# Reading a minibinder's interface with an EthD domain

The target is an EthD domain-containing protein from Branchiibius: MHRITVVYEQPTSVDEFEEHYANTHVDLVKSLPGLRRFTTSHPRGLGGEKTPYFVAELWFDDEAALNAALTSPQMAAAGKDAATLPADMTMYLAEVVEQ

The starting design is a 70-residue minibinder: SEDERIMQRAIKFARNMIRAMLEIAERNGGSPEALALLAETLRLLVQMIPEVREMVRRRRRRRRRRRRRQ

Co-folded model of the target and the binder:
Amino acid sequence: MHRITVVYEQPTSVDEFEEHYANTHVDLVKSLPGLRRFTTSHPRGLGGEKTPYFVAELWFDDEAALNAALTSPQMAAAGKDAATLPADMTMYLAEVVEQ
Amino acid sequence: SEDERIMQRAIKFARNMIRAMLEIAERNGGSPEALALLAETLRLLVQMIPEVREMVRRRRRRRRRRRRRQ
């Protein structure tokens, strides 16, 4: 499987972030072609420092499915909407390997 | 400002997507299929920037109209 991970830092407004993400952003992400799983979490750090506020994980069957999503107009729309969230974000792509 | 942060996040998203596509093309040896995918991604990302700029302009105009009415 291949995964996109989106890490959000502390929002300048938690209420605005949560409301917009739940009411608007989730549906945009769900429209991505080939999306198999979409999960979100509010992580807690074991050391208490440099813990991201919110993490989204988007799962695809293979690299071809990931590439189709990345080049889709739906991805551009989701990225445009994410820019309006009051939190800085970083994205990661990875192949997920079972151990 | 919030308007500037919105533009900066959009530009960062575009830059991250370009980096991802270049890494994928490099791993696949620069095949015609990988280069076509990169070109299409670049086109979509270029189109997104003026759309975000217009969205920011509309948000600014709406704020000014509300203040005038109050």

The site spans target helix residues, chiefly between E63 and T84, a loop from L85 to D88, and strand residues from M89 to L93. The binder meets it with two helices. All structures and binding outcomes here are computed, and none is backed by experiment.

Each variant is built on and compared with the template, the best design so far. Substitutions always refer to the binder.

## Q8R and E40Q

Neither Q8 in the first helix nor E40 in the second keeps hold of the target. Judge this variant: does predicted binding drop?

Prediction: No, it climbs.

R8 forms a salt bridge with target D88, Q40 grazes target T71, and binder M17 gains contact with target M91. Another positive charge beside the acidic loop residue plausibly helps, though the substitutions are not tested apart. Both enter the template.

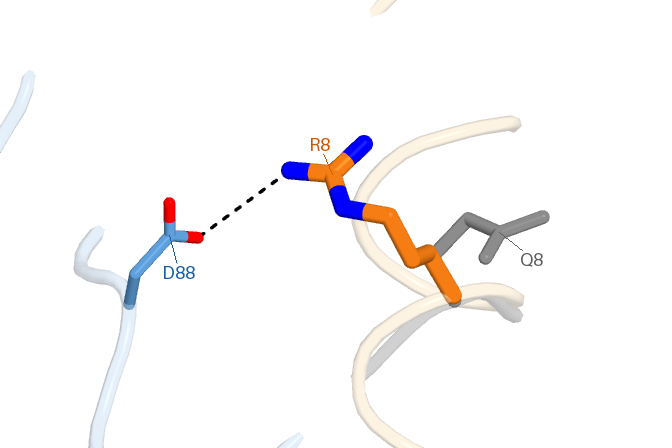
Q8R beside target D88, with the old side chain gray, the new one orange and the target blue. Only one of the repeated predictions is pictured each time, with dashes for its possible hydrogen bonds; only those that persist from model to model count as bonds in the text.

## I24E and L42I

I24 rests against target N67, while L42 has no lasting partner on the target. So if I introduce I24E and L42I, does modelled binding go down?

Prediction: Yes, it drops sharply.

E24 puts a negative charge near target E63, and I42 stays out of contact. Repulsion between the glutamates is the likeliest cause, although L42I could affect the binder's own fold.

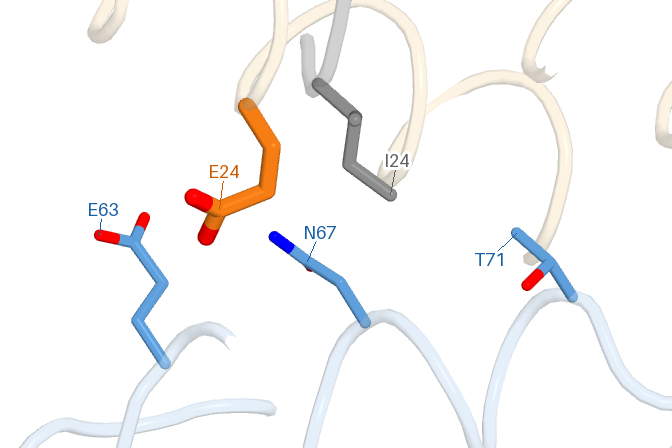
I24E with target E63, N67 and T71.

## E2N and V52W

E2 brushes target T12 and P86, and V52 lies against target K80. Do E2N and V52W improve complementarity at the interface?

Prediction: No, binding worsens greatly.

The binder can no longer be placed reliably, so there are no new contacts to read. Tryptophan may be too large for the valine's space, but E2N could contribute.

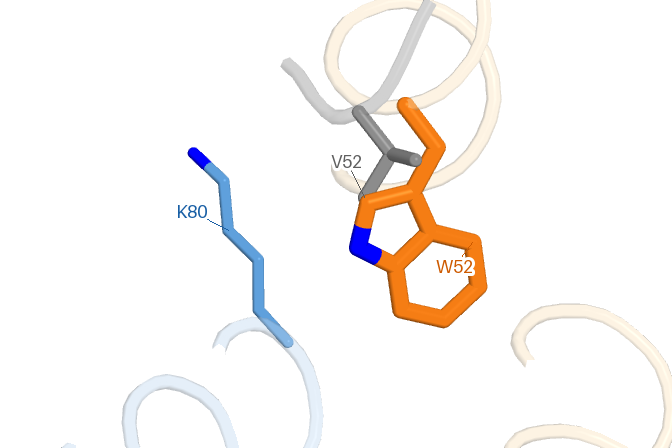
V52W near target K80.

## R9N and A10Y

R9 hydrogen-bonds to the backbone of target A83, L85 and A87, lies along A83, P86 and A87, and forms a salt bridge with D88. Its neighbor A10 just reaches target A83. Do R9N and A10Y weaken the modelled interaction?

Prediction: Yes, they weaken it severely.

N9 touches target A83 and M89 and keeps the backbone bond to A87, but the other bonds and the salt bridge disappear. Y10 meets target K80, and binder R5, F13 and M48 add contacts. These apparently cannot replace what the long, charged arginine supplies.

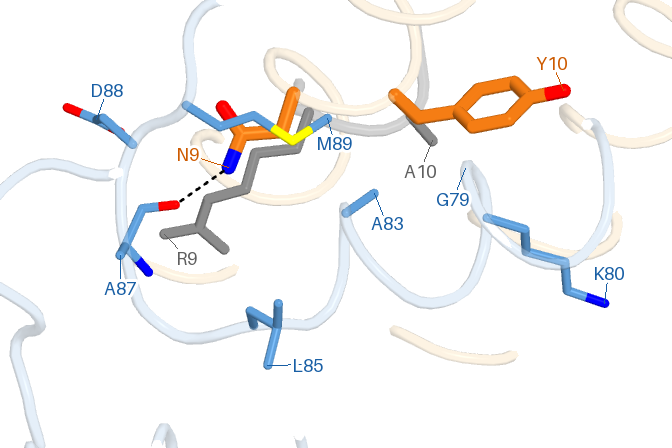
R9N and A10Y amid target G79, K80, A83, L85, A87, D88 and M89.

## L37A and V52H

L37 leans on target T71, and V52 on target K80. Will the target be bound less tightly after L37A and V52H?

Prediction: Yes, far less tightly.

No trustworthy arrangement emerges. Alanine removes nonpolar surface, while histidine puts a polar ring in place of a compact side chain. Either could be responsible.

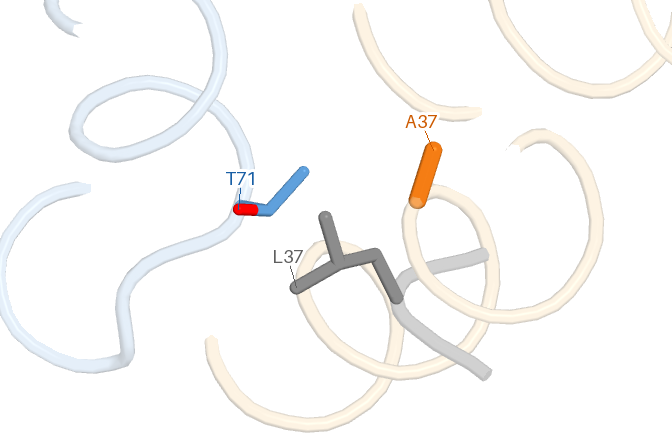
L37A near target T71, with the variant overlaid on the template's pose.

## M21L, L44H and M55A

M21 touches target L70 and T71, L44 touches target P73, and M55 touches target T84. Judge this variant: does predicted binding drop?

Prediction: Yes, it drops.

H44 still meets P73, but L21 only skims T71 and A55 falls out of contact. Binder M17 also loses target M91. The shorter replacements for methionine probably leave the surfaces less well fitted.

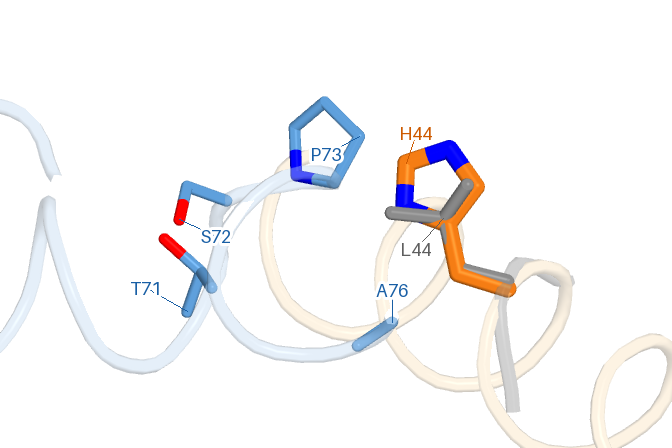
L44H with target T71, S72, P73 and A76.

## M21V and V52Y

Again M21 sits against target L70 and T71, and V52 against target K80. So if I introduce M21V and V52Y, does modelled binding go down?

Prediction: Yes, it falls steeply.

The binder's position becomes uncertain. This is another ring at 52, which suggests crowding, though valine at 21 also sacrifices reach and is less suited to a helix.

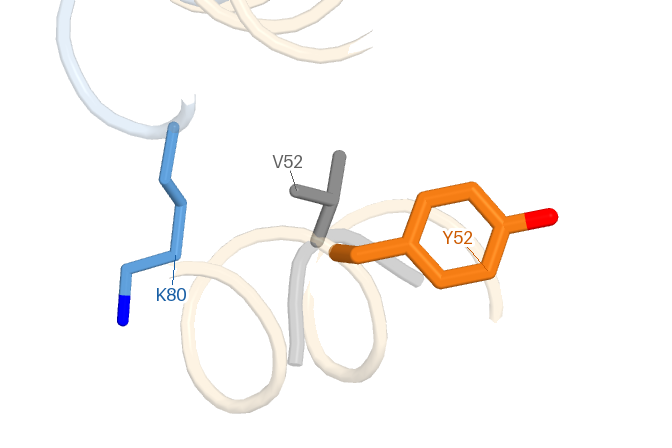
V52Y near target K80, with the variant overlaid on the template's pose.

## R9K and K12M

R9 grips the target loop through backbone bonds and D88, while K12 hydrogen-bonds to the backbone of target M89. Do R9K and K12M improve complementarity?

Prediction: No, binding is much worse.

K9 preserves the backbone bonds but loses target P86 and the D88 salt bridge. M12 makes no lasting contact, and binder M17 trades target M91 for M75. Lysine's small tip seems unable to serve backbone and acid together, and methionine cannot donate the hydrogen bond that K12 does.

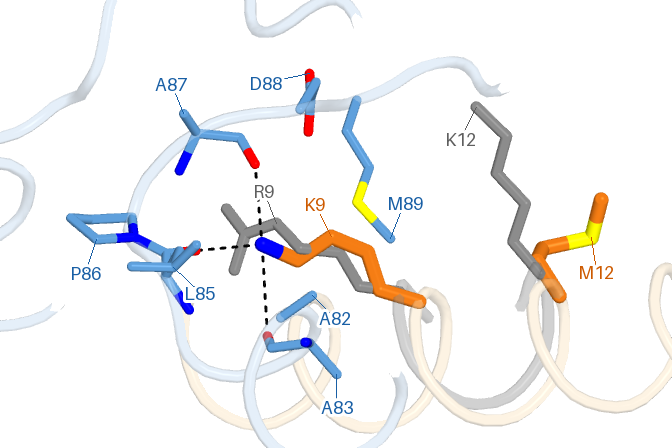
R9K and K12M with target A82, A83, L85, P86, A87, D88 and M89.

## L37R and E51T

L37 contacts target T71, and E51 forms a salt bridge with target K80. Do L37R and E51T weaken the modelled interaction?

Prediction: Yes, and by a wide margin.

R37 still touches T71, and T51 hydrogen-bonds to K80 without the charge pairing. Binder V56 gains target T84 and binder R59 pairs with target E16, but R9 lets go of target A83 and L85. The binder may be shifting at the expense of its hold on the loop.

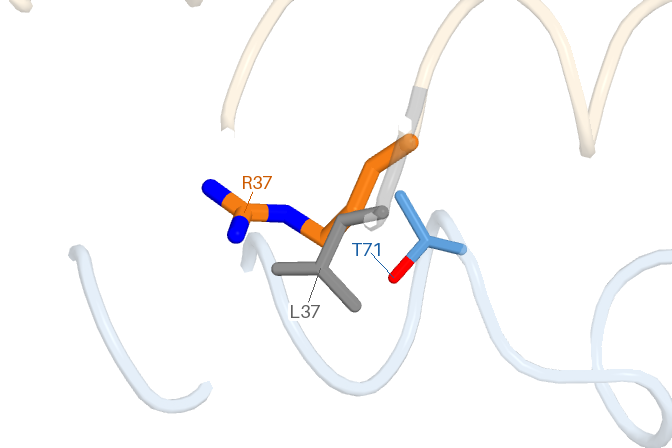
L37R beside target T71.

## A20I, R27Y and V52R

A20 lightly touches target L70 and L93, R27 pairs with target E63, and V52 adjoins target K80. Will the target be bound less tightly after these three substitutions?

Prediction: Yes, much less tightly.

The complex has no dependable geometry. Tyrosine removes a charge pair, arginine at 52 would bring like charge toward K80, and isoleucine adds bulk. Their effects cannot be separated.

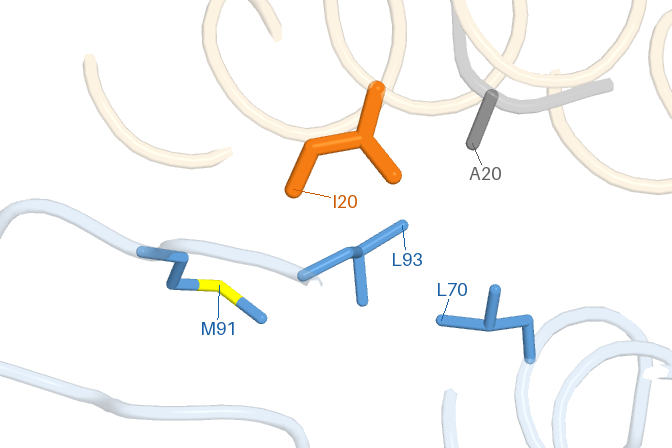
A20I near target L70, M91 and L93.

## R9H and E51L

R9 engages the target from A83 to D88, and E51 balances the charge of target K80. Judge this variant: does predicted binding drop?

Prediction: Yes, it plunges.

The binder finds no convincing placement. Histidine is short and mostly neutral, and leucine is uncharged, so both salt bridges are presumably forfeited.

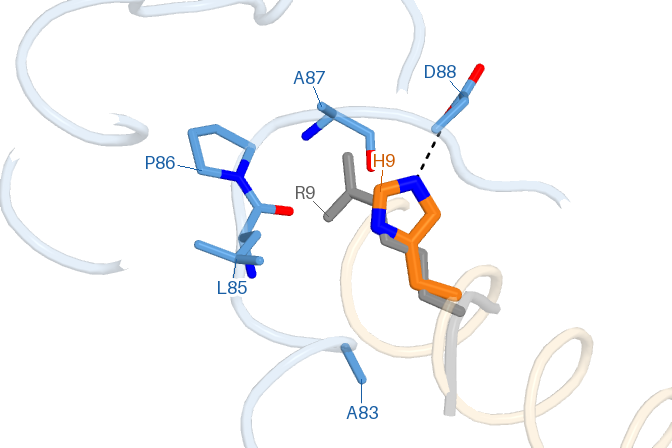
R9H with target A83, L85, P86, A87 and D88.

## N16T and I24R

Binder N16 has no regular target partner, and I24 lies against target N67. So if I introduce N16T and I24R, does modelled binding go down?

Prediction: No, it goes up.

T16 settles against target M91, a suitable neighbor for its methyl group, and R24 forms a salt bridge with target E63. Set beside I24E, this suggests that position 24 benefits from positive charge, although T16 may share the credit. Both substitutions are kept.

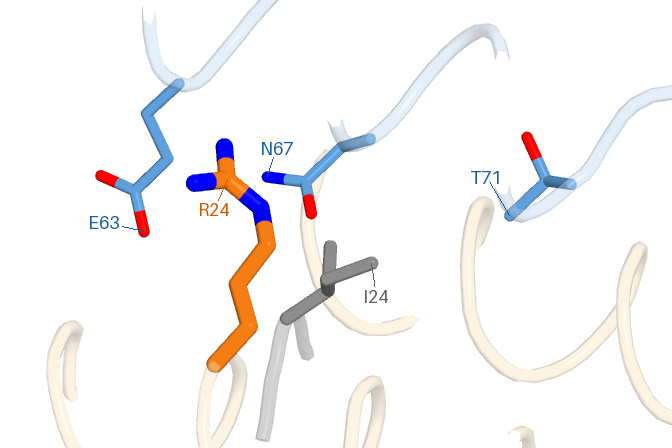
I24R with target E63, N67 and T71.

## R9Y and E51P

R9 still holds the target loop's backbone and D88, and E51 still pairs with target K80. Do R9Y and E51P improve complementarity?

Prediction: No, binding deteriorates badly.

No bound arrangement is credible. Tyrosine lacks arginine's charge and array of hydrogen-bond donors, while proline removes the acid and is likely to disrupt the second helix.

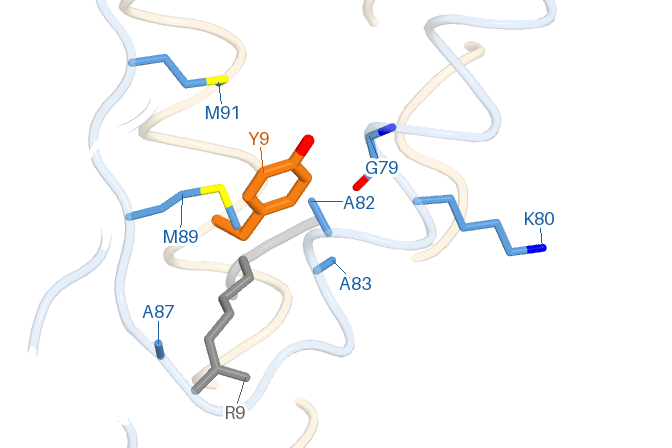
R9Y amid target G79, K80, A82, A83, A87, M89 and M91.

## M17L and A25V

M17 nestles against target L70 and M91, while A25 makes no sustained target contact. Do M17L and A25V weaken the modelled interaction?

Prediction: No, the interaction tightens.

L17 only brushes target L70 and M75, V25 remains out of contact, and binder R24 gains a hydrogen bond to target N67. The substituted residues' own contacts do not explain the gain; a subtle adjustment of the helix is possible. Both join the template.

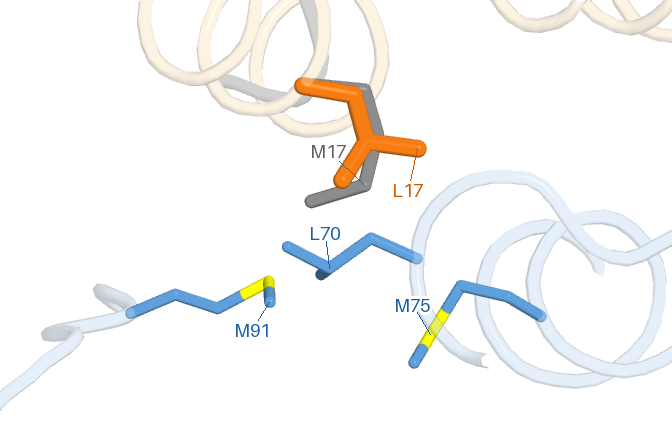
M17L with target L70, M75 and M91.

## R9K and M55H

R9 bonds to the backbone of target A83, L85 and A87 and pairs with D88, while M55 covers target T84. Will the target be bound less tightly after R9K and M55H?

Prediction: Yes, the loss is large.

H55 retains T84, but K9 gives up A87, P86 and D88. Farther away, binder M21 loses target T71 and R24 loses target N67. Lysine misses D88 in both variants that contain it, suggesting that charge alone is insufficient at position 9.

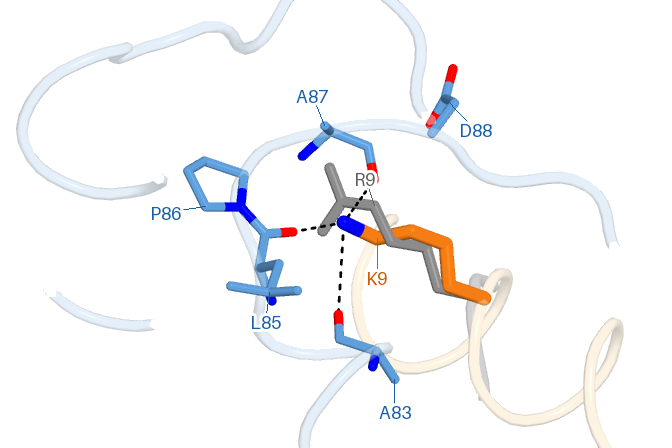
R9K with target A83, L85, P86, A87 and D88.

## M21Q, L37S and M48Y

M21 contacts target L70 and T71, L37 contacts target N67 and T71, and M48 contacts target A76 and K80. Judge this variant: does predicted binding drop?

Prediction: No, it rises.

Q21 and S37 both hydrogen-bond to N67, and Y48 keeps the methionine's partners. Binder R24 gives up its hydrogen bond to N67 but fits against target E63. The asparagine's amide can both donate and accept hydrogen bonds, so polar neighbors plausibly suit it, though the tyrosine may also help. All three are carried forward.

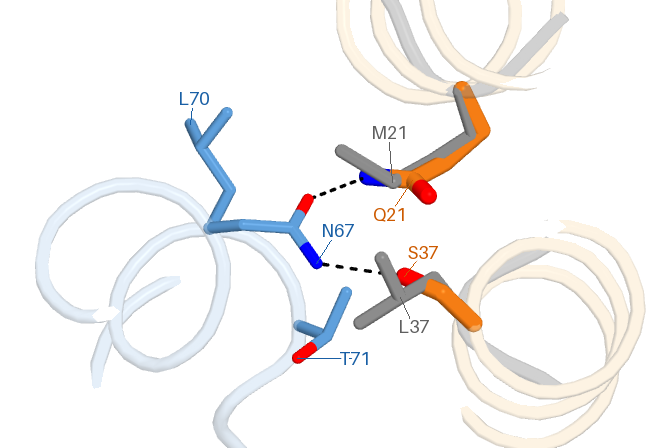
M21Q and L37S with target N67, L70 and T71.

## I6M and S37T

I6 rests on target A83, and S37 hydrogen-bonds to target N67. So if I introduce I6M and S37T, does modelled binding go down?

Prediction: Yes, it drops.

M6 moves over to target T84. T37 merely grazes target N67 and T71, without the hydrogen bond, and binder R24 loses its salt bridge with target E63. Threonine's extra methyl may upset this polar cluster, but I6M cannot be excluded.

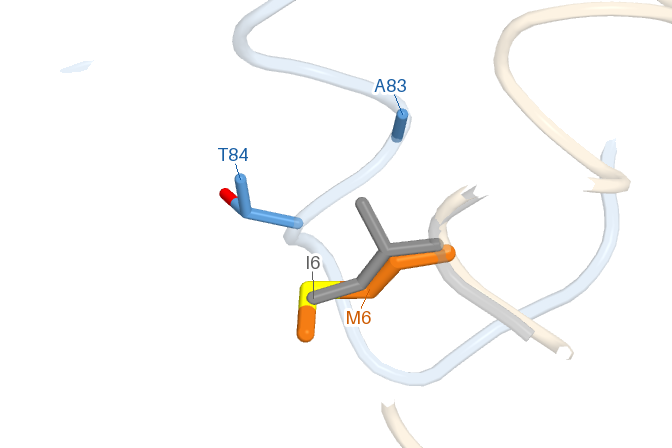
I6M beside target A83 and T84.

## The resulting design

The best design overall is the M21Q, L37S and M48Y variant, which also inherits Q8R, E40Q, N16T, I24R, M17L and A25V: SEDERIMRRAIKFARTLIRAQLERVERNGGSPEALASLAQTLRLLVQYIPEVREMVRRRRRRRRRRRRRQ

Its interface is modelled with confidence, and its predicted binding is far better than that of the starting design.

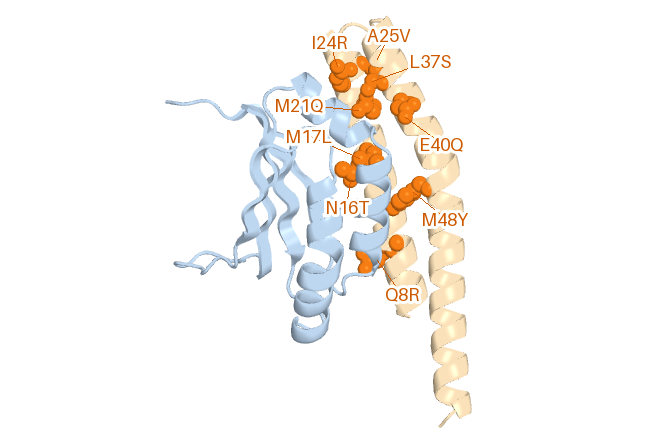
The final complex, with the target pale blue, the binder pale orange and side chains that differ from the start as orange spheres.

## What this target wants from a binder

Because substitutions come in groups, these preferences are inferences. Most consistently, the predictions favor arginine at binder position 9, bonded to the backbone of target A83, L85 and A87 and paired with D88. Every variant replacing it fares much worse, even with lysine. Nearby, R8 also pairs with D88, and K12 bonds to target M89 and T90.

At the other end, the predictions favor positive side chains at binder 24 and 27 facing target E63, with glutamine at 21 and serine at 37 hydrogen-bonding to target N67.

Between these polar patches, they favor close nonpolar contact: binder F13 against target M75, G79, M89 and M91, T16 against M91, I6 against A83, and L44 against T71 to P73. Target K80 is best served by an acid at binder 51 and a compact valine at 52, with Y48 and M55 alongside.

The predictions argue against negative charge near target E63, rings or arginine at binder 52, and giving up the charge pair at 51. New contacts elsewhere do not appear to make up for a loosened hold on the target loop.